Engineer: The target is a NarL/FixJ family DNA-binding response regulator from Lentzea.

Target sequence: MALLRGQPAVDIVLVEQWQDADVLVVVHDRLRISDLRELREKMPEFTKPIVLVVQELRESQLLGAVEWGVRAVVPMAQATGDRLIRTITAVAAGAGEIPAKLIGPLLDQVHTLHDAVLRPNGLTSSGLTPREINVLTLIADGKDTTEVAQALWYSERTVKNIIQGMISRLNLRNRAHAVAYAARAGVI

Starting nanobody, numbered sequentially: EVQLVESGGGLVQPGGSLRLSCAASGFTISRSVMAWFRQAPGKEREGVSGIFIINSEAYYADSVKGRFTISSDNAKNTVYLQMNSLRPEDTAVYYCARVRRSSGAISLASSFDYWGKGTLVTVSS

In silico complex, binder last:
């Protein structure tokens, strides 16, 4: 923080005045999960972007940092006053600055999360599987269980099991409610 | 003008493989439901496979499950049917079709608004 004192483009505020800040600058030699947790406990509703200045950030920490609101990572060796002001200004305007060498690993971690969590469960962002969405589309088009089964090469028992499974898993009341749920989610 | 053009048909021995292509023009397949049908001589046209391209969910008639794979390439605006372990009873003219906008019924020919001219597949022992 001493590098920013006296800079005309930046007003430094006290930690207890975090609600007035546009950007949070976090400085650590090595970031740990406990460090972010402590910060969140002091500022439970802080939603503004974070600039992280670190000596080292492991690839395994990238996704977690992004989830906590980090929009820029500046290596400590490159953290000059001018560089920090430019980064803070850009982040306040909605930009992100992540070192190029970390972008590939970040994209790999996003892909791994998709495969490990969403793909094995077969879920879309709505919480419905592609098969469930297709069944609900046909129901929304006015088809009964027999017609859905015929149209998709399923047995009637399979269609009933698909419908009951989604209703139970999502705590829905009935098939009409399931259709409404899918429509509100924009998937049908 | 909407057009669907099939290719890749031909003569193949039992147990062989062919890959059919359906090149679409006049619309973008990315939000379409597409299907393959076939018609053997003297028989009714029957559904073979279908795909909801928006979510990549594929469906198959029981007679072809495990042997045929439907896929798409949005960049080439093309739907494919990979046919493996071909049998003489797979001999037919194969048609690519687009499901009518409000339907999702991929096994019923009446649910389709555009059809290709077909490509002949002959499996000869």
């Amino acid at each position: 923080m001493a590098l920013l004192r006296g800079q005309p483009a930046v007003d430094i505020v006290l930690v207890e005045q975090w609600q007035d800040a546009d950007v949070l600058v976090v400085v650590h030699d090595r970031l740990r999960i406990s460090d972010l947790r402590e910060l969140r406990e002091k500022m439970p509703e802080f939603t503004k972007p974070i600039v992280l200045v670190v000596q080292e950030l492991r690839e395994s920490q990238l996704l977690g940092a992004v989830e906590w609101g980090v929009r820029a990572v500046v290596p400590m060796a490159q953290a000059t006053g001018d560089r920090l002001i430019r980064t803070i200004t850009a982040v306040a305007a909605g930009a992100g600055e992540i070192p190029a060498k970390l972008i590939g690993p970040l994209l790999d971690q996003v892909h791994t999360l998709h495969d490990a969590v969403l793909r094995p469960n077969g879920l879309t962002s709505s919480g419905l599987t592609p098969r469930e969405i297709n069944v609900l589309t046909l129901i929304a088009d006015g088809k009964d269980t027999t017609e859905v089964a015929q149209a998709l090469w399923y047995s009637e028992r399979t269609v009933k099991n698909i419908i009951q499974g989604m209703i139970s898993r999502l705590n829905l009341r009935n098939r009409a409610h399931a259709v409404a749920y899918a429509a509100r989610a924009g998937v049908i | 003008e909407v057009q669907l053009v099939e290719s890749g048909g031909g003569l193949v021995q039992p147990g062989g493989s062919l890959r059919l292509s359906c090149a679409a023009s006049g619309f973008t397949i990315s939000r379409s439901v597409m299907a393959w049908f076939r018609q053997a001589p003297g028989k009714e046209r029957e559904g073979v496979s279908g795909i909801f391209i928006i979510n990549s969910e594929a469906y198959y008639a029981d007679s072809v499950k495990g042997r045929f794979t439907i896929s798409s390439d949005n960049a080439k605006n093309t739907v494919y049917l990979q046919m493996n372990s071909l049998r003489p009873e797979d001999t037919a003219v194969y048609y690519c079709a687009r499901v009518r906008r409000s339907s999702g019924a991929i096994s019923l020919a009446s649910s389709f608004d555009y059809w290709g001219k077909g490509t002949l597949v002959t499996v000869s022992s």

Analyst: All structures and binding effects here are computed, not measured.

Engineer: The first mutant has proline in place of Ser102, serine in place of Ala105 and threonine in place of Ser107, all in the nanobody's CDR3. What happens?

Analyst: The starting design has no reliable placement, so its contacts are unknown. The mutant ranks better and becomes the running best. Thr107 hydrogen-bonds to the backbone of the target's Gln150 and lies against Ala151 and Trp153. Ser105 also meets Ala151, while Pro102 grazes Thr137 and Leu138. Proline may stiffen the loop, but no substitution can be credited alone.

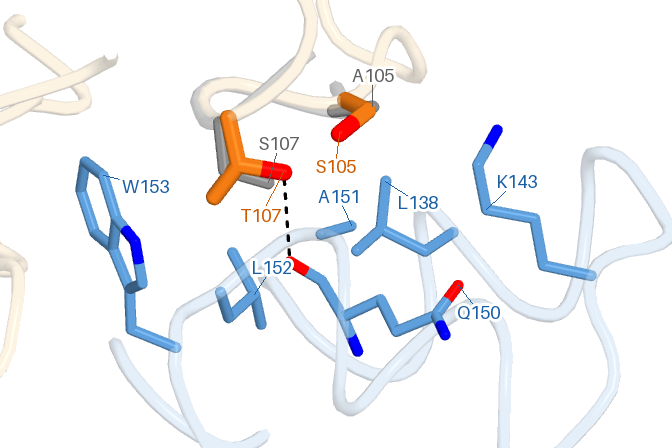
Thr107 and Ser105 near Gln150, Ala151 and Trp153, with old side chains gray, new ones orange and the target blue. Dashes in these pictures mark polar contacts in a single prediction; a bond that most other predictions lack is treated as absent in the text.

Engineer: What about tryptophan in place of Asn55, arginine in place of Ser103 and tyrosine in place of Ile106?

Analyst: Asn55, in CDR2, touches the target's Pro130 and hydrogen-bonds to Asn134. Ser103 bonds to Asp141 and, through its backbone, Lys143. Ile106 pairs backbones with Ala151 and rests on Leu152 and Trp153. Computed binding falls sharply, leaving no dependable pose. Three larger side chains may crowd the interface.

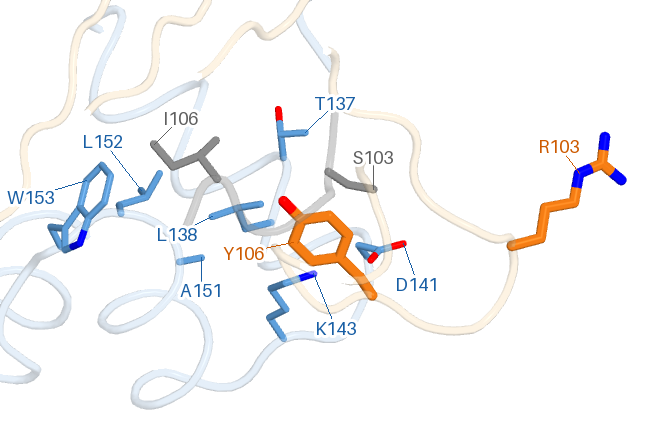
Arg103 and Tyr106 with the target's Asp141, Lys143, Leu152 and Trp153.

Engineer: And serine in place of Phe52, tyrosine in place of Asn55 and tyrosine in place of Arg101?

Analyst: Phe52, also in CDR2, sits against the target's Asn134 and Leu152, and Asn55 bonds to Asn134. Arg101 has no lasting contact. This ranks far worse and cannot be placed reliably, perhaps because both packing and bonding around Asn134 suffer.

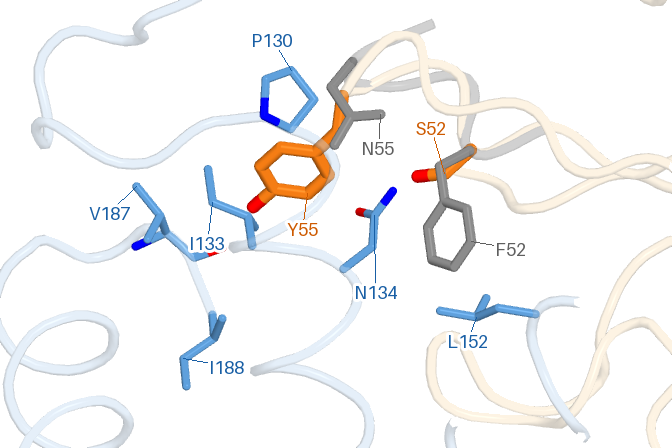
Tyr55 and Ser52 near the target's Pro130, Asn134 and Leu152.

Engineer: Valine in place of Glu57 and valine in place of Ser105?

Analyst: CDR2's Glu57 lies along the target's Pro130 and Arg131, and Ser105 against Ala151. The pair is predicted to diminish binding greatly, and the pose becomes uncertain. Losing a negative charge beside arginine could matter, as could branching at 105.

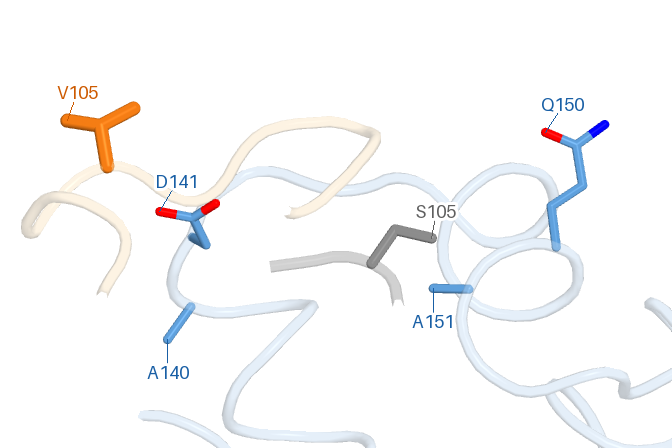
Val105 beside the target's Gln150 and Ala151.

Engineer: Serine in place of Phe52, phenylalanine in place of Asn55 and tryptophan in place of Tyr59?

Analyst: All three CDR2 residues contact the target's Asn134. Tyr59 hydrogen-bonds to it while leaning on Leu152, Trp153 and Tyr154. Computed binding drops steeply, with no trustworthy placement. Removing Phe52's ring and altering both bonding partners probably disrupts that cluster.

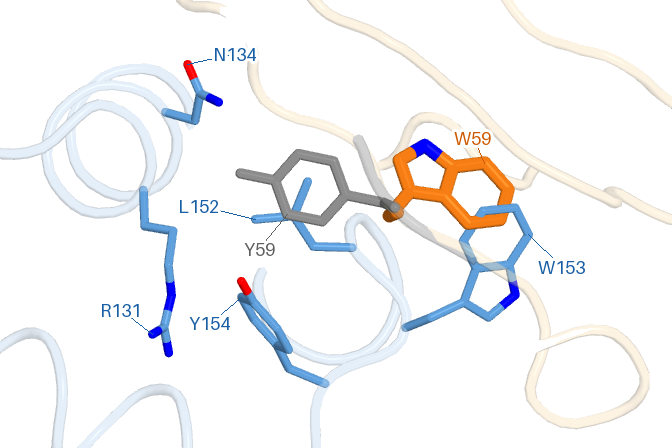
Trp59 among the target's Asn134, Leu152, Trp153 and Tyr154.

Engineer: How about serine in place of Glu57 and phenylalanine in place of Tyr59?

Analyst: Glu57 meets the target's Pro130 and Arg131, and Tyr59 bonds to Asn134. The mutant ranks much worse and has no settled pose. Phenylalanine keeps the ring without the hydroxyl, suggesting that the hydrogen bond matters, though Glu57's loss could also explain it.

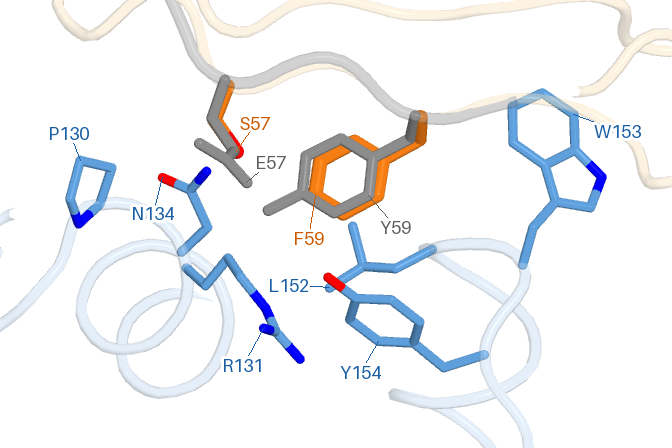
Phe59 and Ser57 near the target's Pro130, Arg131 and Asn134.

Engineer: Lysine in place of Tyr59, serine in place of Gly104 and leucine in place of Ile106?

Analyst: Tyr59 and Ile106 share the target's Leu152 and Trp153, while Gly104 brushes Leu138 and Lys143. These are predicted to diminish binding severely, and no clear pose survives. Flexible, charged lysine is probably a poor substitute for a ring on that hydrophobic patch.

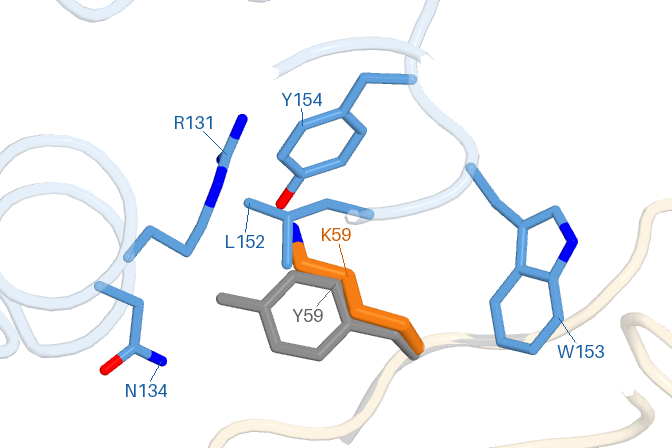
Lys59 with the target's Asn134, Leu152, Trp153 and Tyr154.

Engineer: Glycine in place of Ala58, leucine in place of Ile106 and lysine in place of Leu108?

Analyst: Only Ile106 has steady contacts, with the target's Ala151, Leu152 and Trp153. Computed binding goes up, and all three join the running best. Leu106 keeps the backbone bond and packing, so it probably did not cause the previous drop. Gly58 and Lys108 make no steady contact, and the contacts leave the gain unexplained.

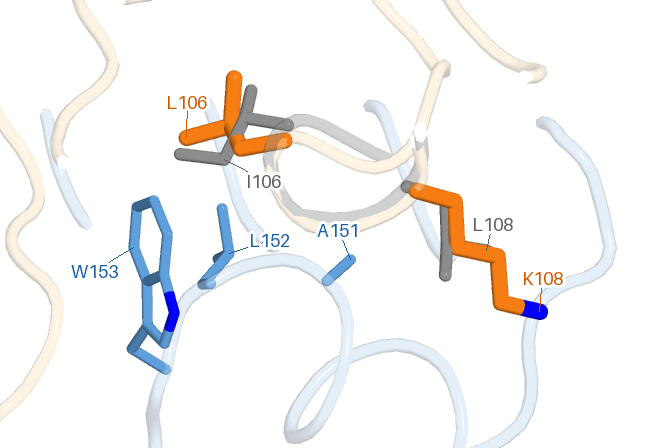
Leu106 and Lys108, shown with the target's Ala151, Leu152 and Trp153.

Engineer: Lysine in place of Ser105 and valine in place of Thr107?

Analyst: Both old residues touch the target's Ala151, and Thr107 bonds to Gln150's backbone. This ranks far worse, without a credible pose. Valine has threonine's shape but lacks its hydroxyl, and lysine may be too long for position 105.

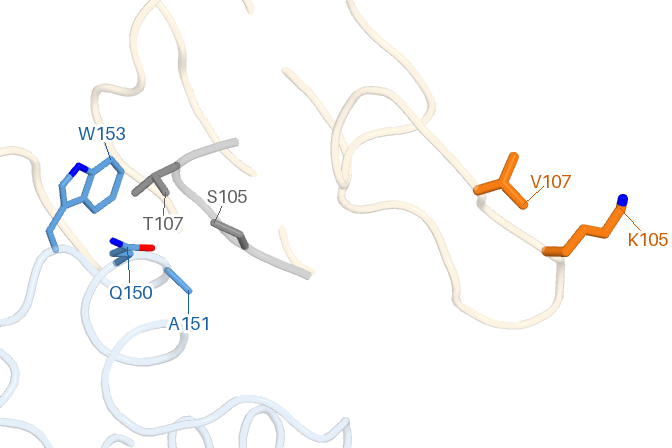
Val107 and Lys105 near the target's Gln150, Ala151 and Trp153.

Engineer: Threonine in place of Glu57, phenylalanine in place of Tyr59 and methionine in place of Thr107?

Analyst: Glu57 now forms a salt bridge with the target's Arg131, while Tyr59 and Thr107 bond to Asn134 and Gln150. Computed binding goes down a long way, and placement becomes unreliable. The likely cost is three polar links removed together.

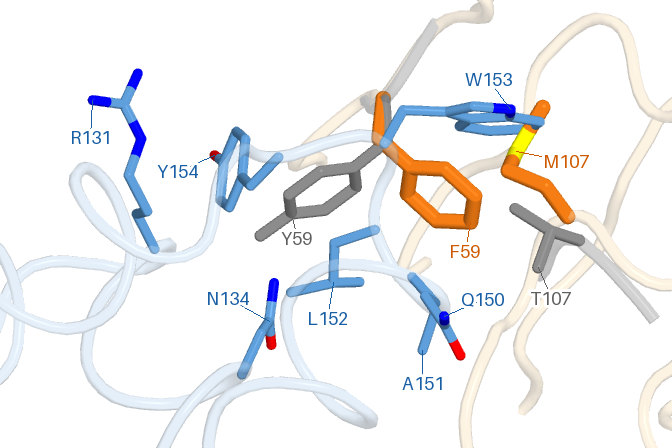
Phe59 and Met107 with the target's Asn134, Gln150 and Trp153.

Engineer: Tryptophan in place of Asn55, threonine in place of Pro102 and methionine in place of Thr107?

Analyst: Asn55 and Thr107 bond to the target's Asn134 and Gln150, and Pro102 skims Thr137 and Leu138. The mutant ranks much worse, with its pose unresolved. Bulkier side chains probably cannot reproduce those hydrogen bonds.

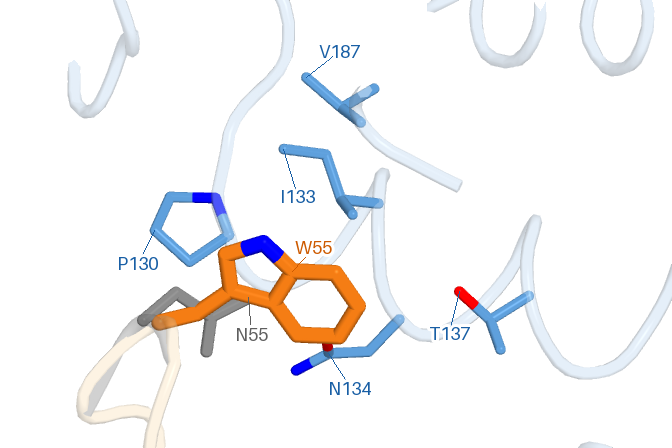
Trp55 near the target's Pro130, Ile133 and Asn134.

Engineer: Serine in place of Pro102 and glycine in place of Thr107?

Analyst: Pro102 lightly touches the target's Thr137 and Leu138, and Thr107 holds Gln150, Ala151 and Trp153. This is predicted to diminish binding greatly, although a pose remains. Ser102 has no steady contact, Gly107 only grazes Trp153, and Ser105 takes over the Gln150 bond. Arg101 loses a salt bridge to Asp141, and Ser103 its bonds to Asp141 and Lys143, suggesting a looser CDR3.

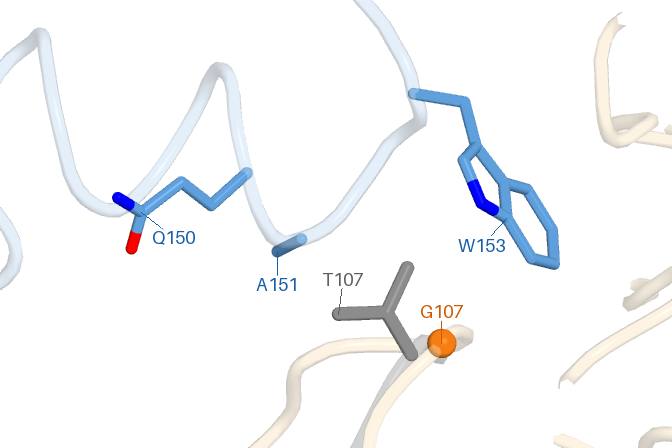
Gly107 beside the target's Gln150, Ala151 and Trp153.

Engineer: Serine in place of Arg101, alanine in place of Gly104 and serine in place of Thr107?

Analyst: Arg101 pairs with the target's Asp141, Gly104 brushes Leu138, and Thr107 bonds to Gln150. Computed binding is essentially unchanged, so the running best stays. Ser107 keeps that bond and the Trp153 contact, Ala104 grazes Leu138 and Ala151, and Pro102 settles against Thr137. The salt bridge disappears, so it seems dispensable or compensated for here.

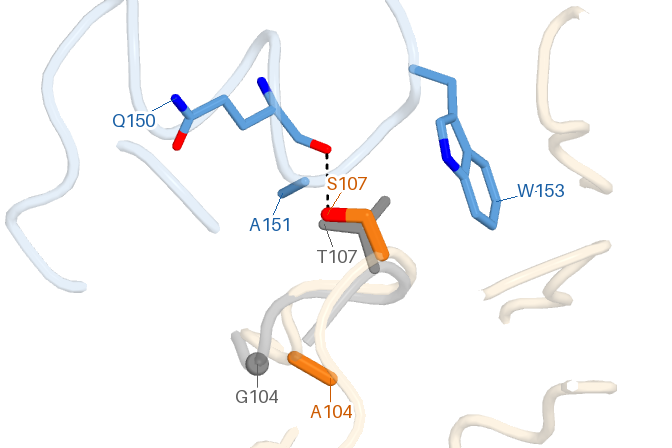
Ser107 and Ala104, shown with the target's Gln150, Ala151 and Trp153.

Engineer: Phenylalanine in place of Gly50 and serine in place of Asn55?

Analyst: Gly50, in CDR2, just reaches the target's Trp153, and Asn55 bonds to Asn134. The result ranks far worse and lacks a firm pose. A ring at 50 may collide with Trp153, or serine may be too short to reach Asn134.

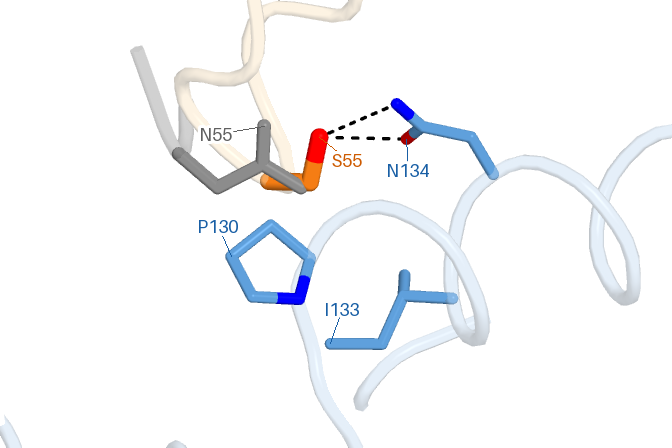
Ser55 near the target's Pro130, Ile133 and Asn134.

Engineer: Aspartate in place of Tyr59, aspartate in place of Gly104 and proline in place of Ser105?

Analyst: Tyr59 covers the target's Leu152 through Tyr154, Gly104 skims Leu138, and Ser105 meets Ala151. Computed binding plunges, and no convincing pose emerges. Charges beside hydrophobic residues are probably costly, and proline may distort the neighboring backbone bond.

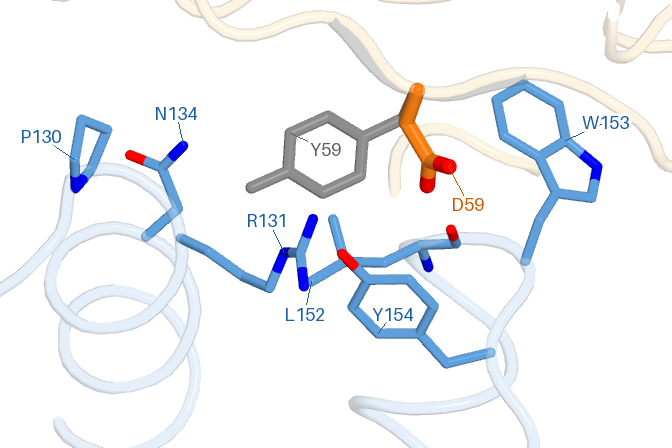
Asp59 among the target's Asn134, Leu152, Trp153 and Tyr154.

Engineer: Glycine in place of Ser103 and aspartate in place of Ser111?

Analyst: Ser103 bonds to the target's Asp141 and Lys143, while CDR3's Ser111 has no steady contact. The pair is predicted to boost binding and enters the running best. Gly103 keeps only the backbone bond to Lys143, and Asp111 makes no lasting contact. Glycine may ease the loop's turn, but the contacts do not explain the improvement.

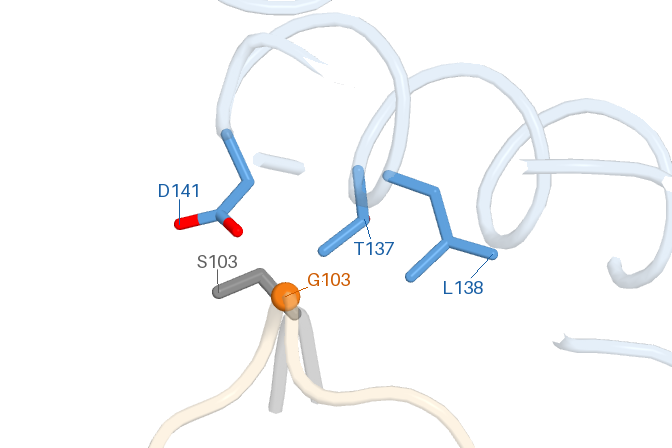
Gly103 near the target's Thr137, Leu138 and Asp141.

Engineer: Tryptophan in place of Phe52, serine in place of Gly104 and tyrosine in place of Leu106?

Analyst: Phe52 and Leu106 both press on the target's Leu152, and Gly104 brushes Leu138 and Lys143. This ranks far worse, with no reliable placement. Larger rings may overfill the space around Leu152.

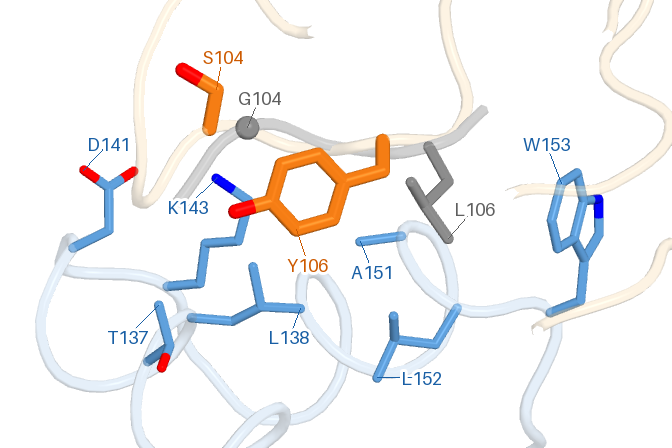
Tyr106 and Ser104 with the target's Leu138, Lys143, Leu152 and Trp153.

Engineer: Which design is best overall?

Analyst: The one carrying Gly58, Pro102, Gly103, Ser105, Leu106, Thr107, Lys108 and Asp111. It ranks far better than the start, and its predicted interface is confident.

Final sequence: EVQLVESGGGLVQPGGSLRLSCAASGFTISRSVMAWFRQAPGKEREGVSGIFIINSEGYYADSVKGRFTISSDNAKNTVYLQMNSLRPEDTAVYYCARVRRPGGSLTKASDFDYWGKGTLVTVSS

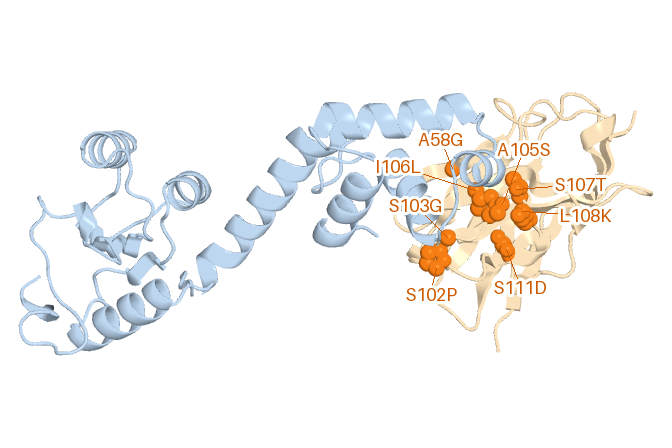
The final complex, target pale blue and nanobody pale orange, with side chains that differ from the start as orange spheres.

Engineer: What does this target want from a binder?

Analyst: The predictions favor hydrophobic packing on its Leu152 and Trp153, edged by hydrogen bonds. In CDR2, that means Phe52 for packing, Asn55 and Tyr59 bonding to the target's Asn134, and acidic Glu57 beside Arg131. Framework Ala61 also touches Trp153.

In CDR3, they favor leucine or isoleucine at 106, pairing backbones with the target's Ala151, and threonine or serine at 107, bonding to Gln150. Positions 103 to 105 do best small, with Gly103's backbone reaching Lys143. Pro102 may steady the loop, while Arg101's bridge to Asp141 looks optional.

They disfavor bulky rings at 50, 55 and 106, resizing Phe52, replacing Tyr59 or Glu57, and losing the hydroxyl at 107. Every mutant combines substitutions, so these preferences remain inferences.